The target is an ankyrin repeat domain-containing protein from Chryseobacterium, possibly just one domain of it. Its site combines a largely hydrophobic helical patch with loops from both ends of the chain.

Target sequence: MILFSCSDFGLRSHKKQNREQYPPQKLFEGIQLQAAQKIFDEDNSGLENMINTQPEIINQLSEKKGYTLFLYATMLENIKGMEVLLQKGADPNIITPDLLVLRFRRQ

The starting design is a helical minibinder of 82 residues: ERLEALLFMLILLLNIVKRHKSKVVAKIFLEFFREFIKSSANSPSPPSESVRKIAKKLFREAKKVFGDDDEILDRLRRFLAQ

Modelled complex:
Amino acid sequence: MILFSCSDFGLRSHKKQNREQYPPQKLFEGIQLQAAQKIFDEDNSGLENMINTQPEIINQLSEKKGYTLFLYATMLENIKGMEVLLQKGADPNIITPDLLVLRFRRQ
Amino acid sequence: ERLEALLFMLILLLNIVKRHKSKVVAKIFLEFFREFIKSSANSPSPPSESVRKIAKKLFREAKKVFGDDDEILDRLRRFLAQ
Repeated sequence: MILFSCSDFGLRSHKKQNREQYPPQKLFEGIQLQAAQKIFDEDNSGLENMINTQPEIINQLSEKKGYTLFLYATMLENIKGMEVLLQKGADPNIITPDLLVLRFRRQ
Repeated sequence: ERLEALLFMLILLLNIVKRHKSKVVAKIFLEFFREFIKSSANSPSPPSESVRKIAKKLFREAKKVFGDDDEILDRLRRFLAQ
């Protein structure tokens, strides 16, 4: 499987698959896990409150997989969560190759 | 690779715009698109042929979504002229 194949431009939603394959505890730990759980639950008020309290977690790369909260919100199509994260200073340029590596290993 | 990761994000964002018709996500797409162009211009080597090919297709699909949005069309024209 090529990471950037033409099939990736379809109207297919990956949200359901990503929720099944990547629950927050699989990707995150510690305080970030709690924020990731808010993203998963679509509790965007809770997410905003957590970021306000501990802003340092917003751009951390998770130890397990090197994910940011913004990438997770995007994978789950949590649009309001993405907006909250950007408004609070999420840096979209902090990107991890782990997501790309997982895609490269498929045939 | 940073360009490949940005391109992956652009694909995800565009698919969200297509399904949800979200103006918020469309704005985010344009911000990531600007970062993709900036990172490509700042790279010491040109993007790989596979990255260029996928980016070209991404921009074509974005045109279908945004129609005659002058901002994205202008950026698309400049990128393709490289």

Every structure and binding outcome here is a computed prediction; nothing is measured at the bench. Each mutant carries replacements in the binder and is compared with the reference, the best design so far.

## Mutant 1

Q: Do Glu1 to Val, Met9 to Gln and Ile11 to Phe improve binding to the target?

A: No, they are predicted to be roughly neutral, so the reference stays. In the binder's first helix, Gln9 gives up methionine's packing against target Phe70, Leu71 and Thr74, and Phe11 loses target Phe4 and Phe9. Position 1 remains peripheral. The binder shifts, and the contacts do not explain why these losses cost so little.

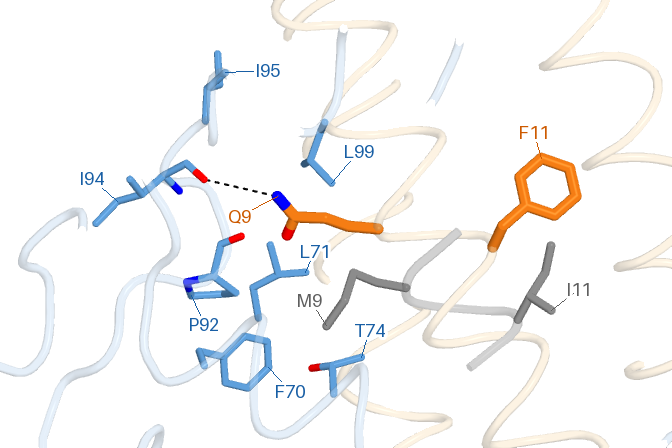
Met9 to Gln and Ile11 to Phe, old side chains gray and new ones orange, with target residues including Phe70, Leu71 and Thr74 in blue. In every panel, a dashed line is a polar contact in that particular model; a bond that most other predictions lack is treated as absent in the text.

## Mutant 2

Q: Does Val24 to Phe leave affinity unchanged?

A: No, predicted affinity increases, and this becomes the reference. From the second helix, valine reaches target Ile79 and Glu83. Phenylalanine keeps both and adds Met82 and Leu86, so its larger ring probably buries more of the hydrophobic patch.

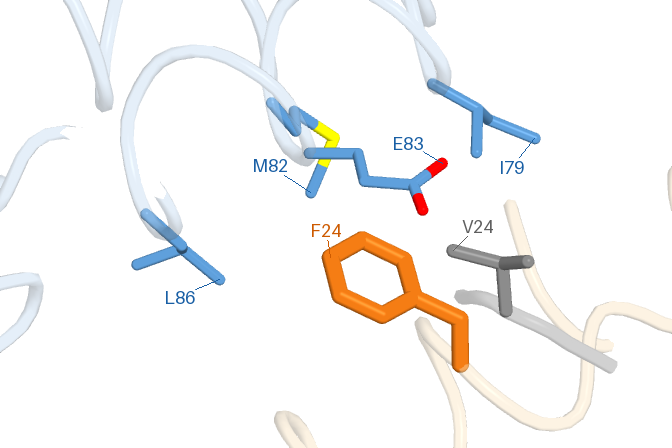
Val24 to Phe, with target Ile79, Met82, Glu83 and Leu86.

## Mutant 3

Q: Does Phe8 to Ser strengthen the binder's hold?

A: No, modelled binding gets weaker, and Phe8 stays. Its ring, on the first helix, rests against target Phe4 and Arg103, whereas the small serine finds no lasting partner. The binder also shifts, separating its Ala5 from target Ile95.

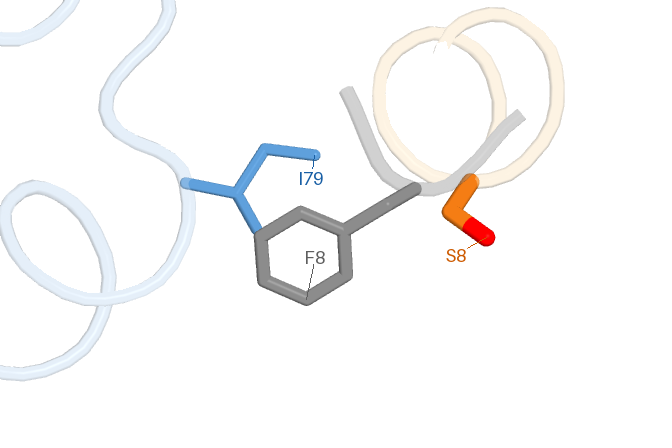
Phe8 to Ser, with the old binder overlaid on the new pose and target Ile79 drawn.

## Mutant 4

Q: With Ile11 to Val and Glu61 to Leu, the mutant and the reference bind about equally. True or false?

A: True in the prediction, so neither is kept. Ile11 and the third helix's Glu61 both touch target Phe9, and Ile11 also meets target Phe4. Both replacements lose contact as the binder moves, suggesting that this packing is dispensable.

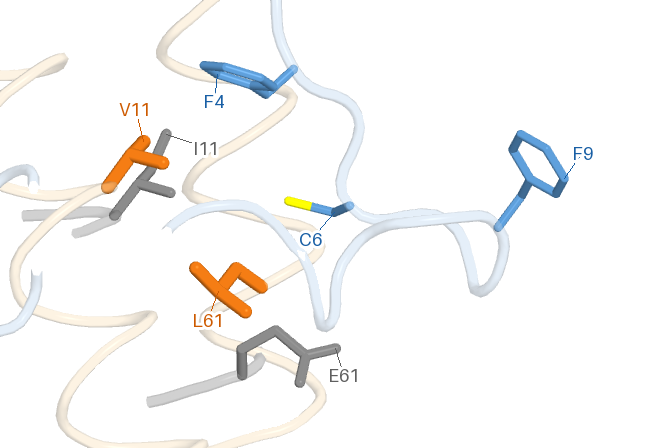
Ile11 to Val and Glu61 to Leu, with target Phe4, Cys6 and Phe9.

## Mutant 5

Q: Up, down or flat: where does binding go after Phe8 to Val?

A: Flat, as computed, and the reference stands. Valine trades target Phe4 and Arg103 for Leu100, while binder Ile16 picks up target Met82. Unlike serine, valine retains a foothold, which may be why it is tolerated.

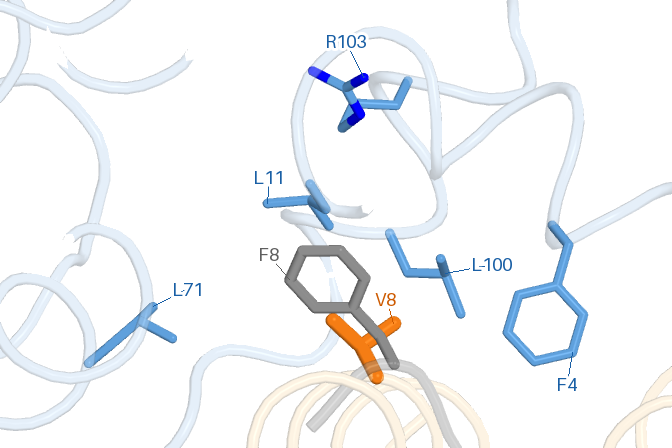
Phe8 to Val, with target Phe4, Leu100 and Arg103.

## Mutant 6

Q: Does Met9 to Asn improve binding?

A: No, it makes predicted binding far worse and is discarded. Methionine lies against target Leu71 and Thr74, while the short, polar asparagine only grazes Leu71, Ile95 and Leu99. Lost packing cannot be the whole explanation, because glutamine also loses it in mutant 1. Glutamine's extra length or the accompanying replacements may compensate there.

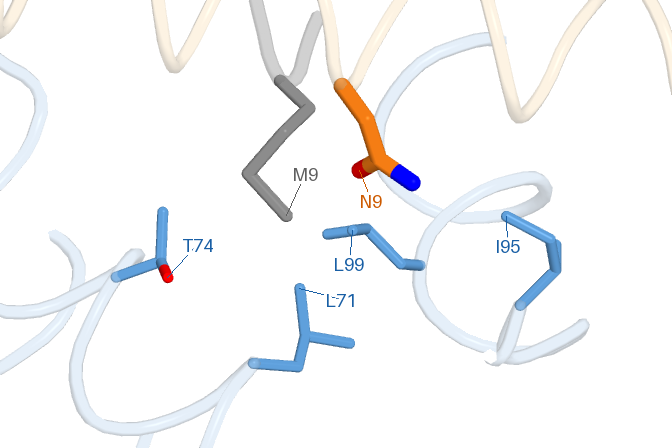
Met9 to Asn, with target Leu71, Thr74, Ile95 and Leu99.

## Mutant 7

Q: Do Glu35 to Asn and Ile37 to Leu leave affinity where it is?

A: No, affinity is predicted to rise, and both second-helix replacements are carried forward. Glu35 merely brushes target Asn93, but Asn35 hydrogen-bonds to it, as two amides readily can. Binder Ile16 also gains target Met82. Position 37 has no stable target contact before or after, yet its contribution cannot be separated out.

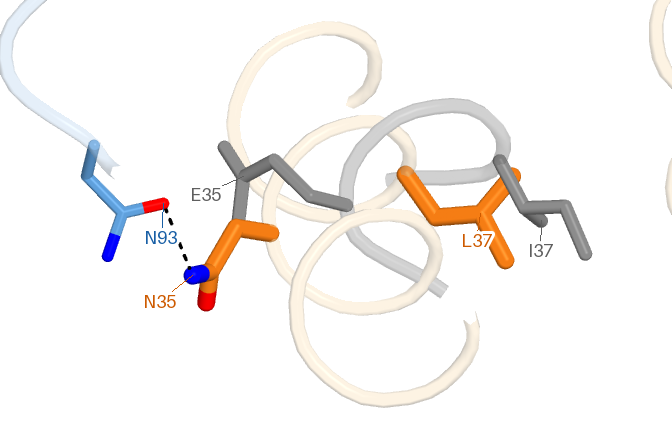
Glu35 to Asn and Ile37 to Leu, with target Asn93.

## Mutant 8

Q: Do Glu4 to Arg, Leu13 to Glu and His20 to Tyr tighten the binder's grip?

A: No, predicted binding weakens, and these first-helix replacements are dropped. Tyr20 preserves histidine's hydrogen bond to target Glu77, but binder Arg19 loses its salt bridge there, and Phe24 loses target Ile79. Arg4 loosens the contact with target Leu100, and Glu13 puts a charge near target Thr74. Any of these could contribute.

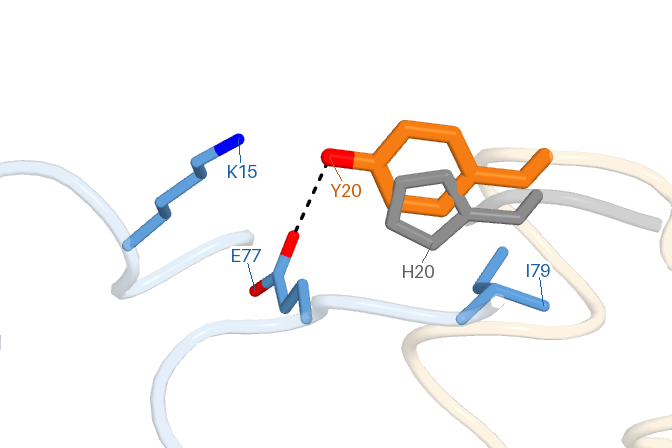
His20 to Tyr, with target Lys15, Glu77 and Ile79.

## Mutant 9

Q: A mutant with Phe8 to Leu and Glu61 to Tyr binds about as well as the reference. True or false?

A: True, the predictions are about equal, and neither is adopted. Leu8 keeps target Arg103 but loses Leu99. Where Glu61 skims target Phe9, Tyr61 lies against target Gly10 and Leu11 and hydrogen-bonds to the Gly10 backbone. Gain and loss may cancel, or both may be minor.

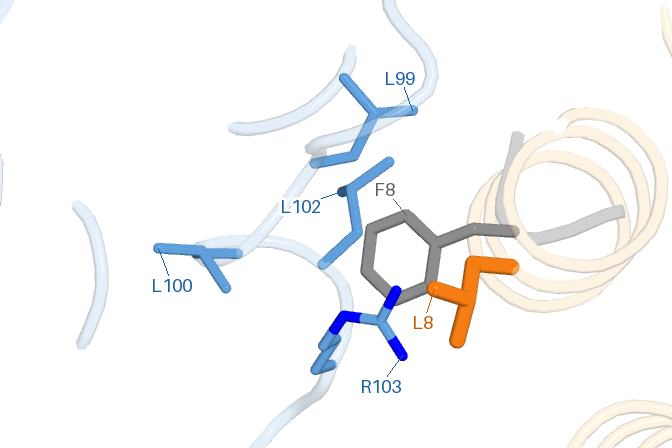
Phe8 to Leu, with target Leu99, Leu100, Leu102 and Arg103.

## Mutant 10

Q: Is binding up, down or flat after Ile16 to Phe and Phe32 to Tyr?

A: Sharply down in the prediction, so the reference remains. Ile16, on the first helix, nestles among target Thr74, Glu77, Ile79 and Met82, while Phe32, on the second, meets target Pro92 and Asn93. Extra bulk at either position may fit poorly, but the mutant cannot be placed reliably enough to tell.

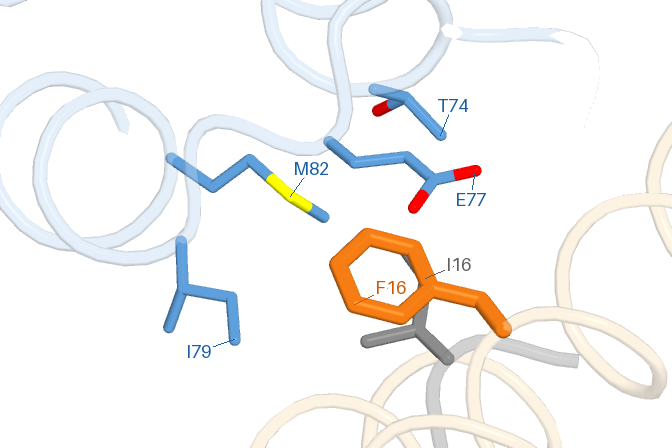
Ile16 to Phe, with target Thr74, Glu77, Ile79 and Met82.

## Mutant 11

Q: Do Glu1 to Ser and Phe32 to Val improve binding?

A: Yes, computed binding improves, making this the reference. At the binder's tip, a glancing contact with target Pro97 becomes a backbone-to-backbone hydrogen bond. Val32 keeps target Pro92 and releases Asn93. Binder Phe8 gains target Phe4 and Leu71, and binder Met9 gains target Ile95. Together, the smaller side chains may let the first helix settle closer.

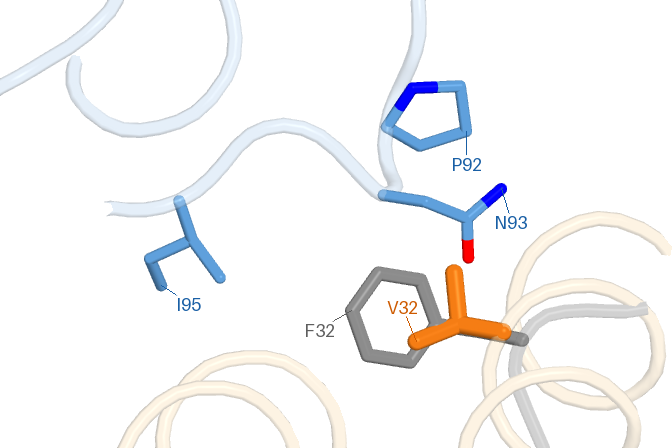
Phe32 to Val, with target Pro92, Asn93 and Ile95.

## Mutant 12

Q: Do Asn35 to His and Ile54 to Val leave affinity intact?

A: Yes, predicted affinity holds, and the reference is unchanged. His35 still touches target Asn93 but lacks asparagine's hydrogen bond, while Val54, on the third helix, firms up a marginal contact with target Phe4. That hydrogen bond appears nonessential in this combination.

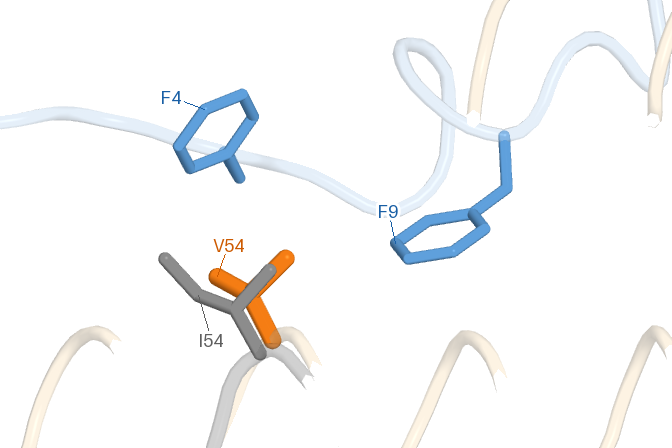
Ile54 to Val, with target Phe4 and Phe9.

## Mutant 13

Q: Do Ala5 to Tyr and Phe24 to Glu strengthen the hold on the target?

A: No, modelled binding is far weaker, and both are rejected. Glu24 loses target Ile79, Met82 and Leu86 and brings a negative charge close to target Glu83, plausibly swapping hydrophobic burial for repulsion. Tyr5 keeps target Ile95 and adds Thr96, but the binder shifts, so its bulk may share the blame.

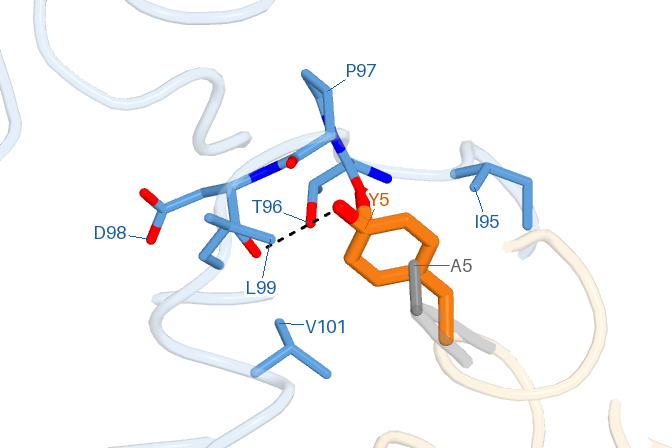
Ala5 to Tyr, with target Ile95, Thr96 and Pro97.

## Mutant 14

Q: Ile16 to Phe, Arg19 to Pro and Phe24 to Ile give binding about equal to the reference's. True or false?

A: False; the mutant is predicted to bind far worse and is set aside. As the binder moves, Phe16 loses target Thr74 and Met82, Pro19 loses target Ser13, and Ile24 loses target Ile79 and Met82. Proline also tends to disrupt helices. Phe16 again accompanies a steep drop, though it is not tested alone.

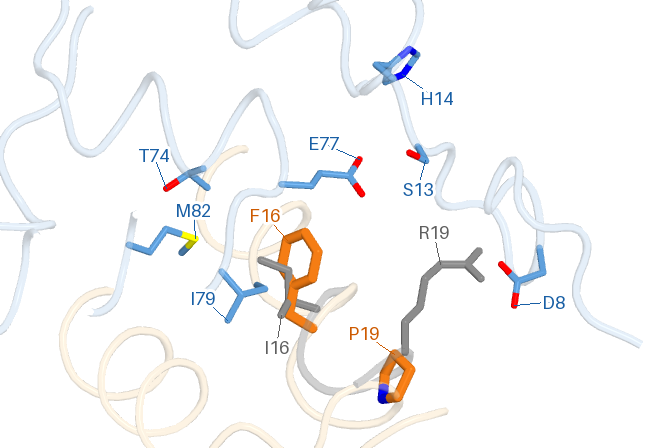
Ile16 to Phe and Arg19 to Pro, with target Ser13, Thr74, Glu77, Ile79 and Met82.

## Mutant 15

Q: Does Leu6 to Phe send binding up, send it down or leave it flat?

A: Predicted binding is flat, so Leu6 stays. Either side chain reaches target Ile95 from the first helix. The binder repositions, its Glu61 gaining target Leu11 and its Phe8 losing target Phe4 and Leu71, with no evident net benefit.

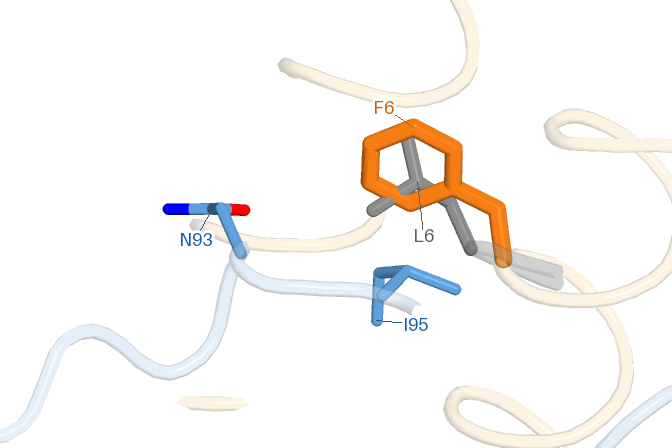
Leu6 to Phe, with target Asn93 and Ile95.

## Mutant 16

Q: Does Phe8 to Glu improve binding?

A: No, the computed effect is roughly neutral, and Phe8 is retained. Glutamate exchanges target Phe4, Leu71, Leu99 and Arg103 for Leu102 alone. Position 8 therefore seems not to require a hydrophobic residue. Some contact with this stretch of the target may suffice, which valine, leucine and glutamate provide and serine does not.

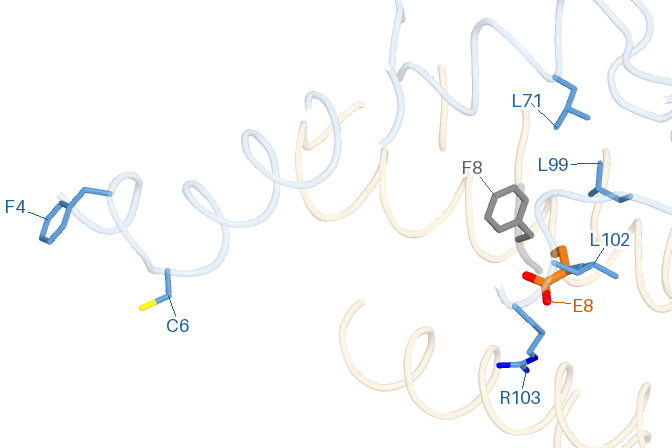
Phe8 to Glu, with target Phe4, Leu71, Leu99, Leu102 and Arg103.

## Mutant 17

Q: Do Arg2 to Gln, Ile16 to Val and Val17 to Ala leave affinity unchanged?

A: No, predicted affinity increases, and all three are kept. Gln2 loses arginine's hydrogen bond to the target Asn93 backbone, and Val16 retains only target Ile79. However, Ala17 meets target Phe4 where valine has no steady partner, and binder His20 now nestles against target Glu77. The binder shifts, so trimming its first helix may allow better seating, but no single replacement can be credited.

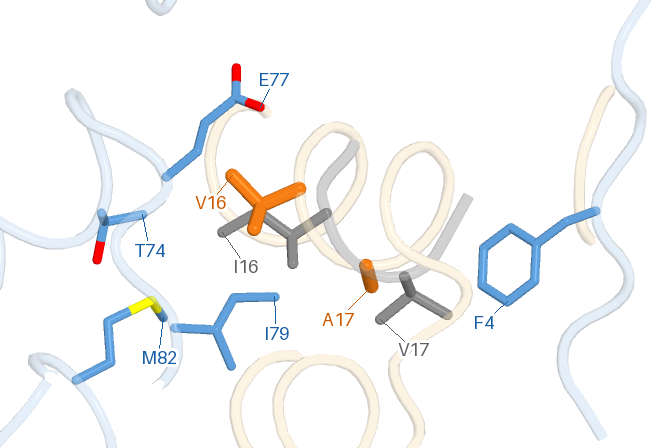
Ile16 to Val and Val17 to Ala, with target Phe4, Thr74, Glu77, Ile79 and Met82.

## The resulting design

Mutant 17 is the best overall, predicted to bind far better than the start, with a confidently modelled interface. It carries Glu1 to Ser, Arg2 to Gln, Ile16 to Val, Val17 to Ala, Val24 to Phe, Phe32 to Val, Glu35 to Asn and Ile37 to Leu.

Final sequence: SQLEALLFMLILLLNVAKRHKSKFVAKIFLEVFRNFLKSSANSPSPPSESVRKIAKKLFREAKKVFGDDDEILDRLRRFLAQ

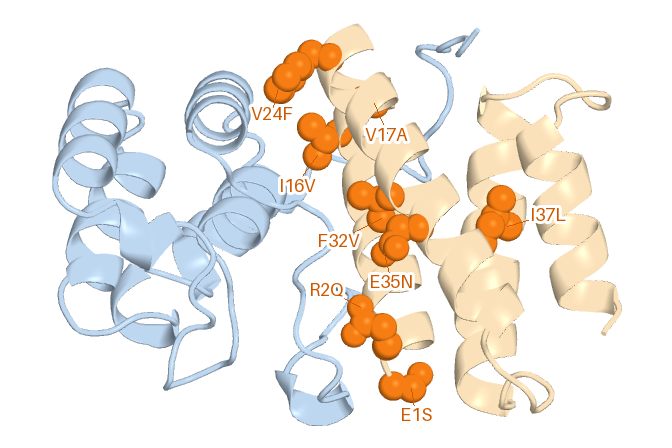
The whole final complex, target pale blue and binder pale orange, with side chains that differ from the start as orange spheres.

The predictions favor a hydrophobic center, with a large ring at binder position 24 covering target Ile79, Met82 and Leu86, the only gain traced to a single replacement. Binder Met9 against target Leu71 and Ile95, along with binder Leu12, Val25 and Ile28, extends this surface. In combination with other replacements, compact side chains do well at binder positions 16, 17 and 32. Position 8 accepts varied chemistry that keeps contact around target Leu100 to Arg103.

Around this center, the favored design has polar partners: binder Lys18 for target Asp8, binder Arg19 and His20 for target Glu77, and binder Asn35 for target Asn93.

In the binder, the predictions argue against serine at 8 and especially asparagine at 9. Less certainly, since they appear only alongside other replacements, they also disfavor phenylalanine at 16, proline at 19 and a negative charge at 24.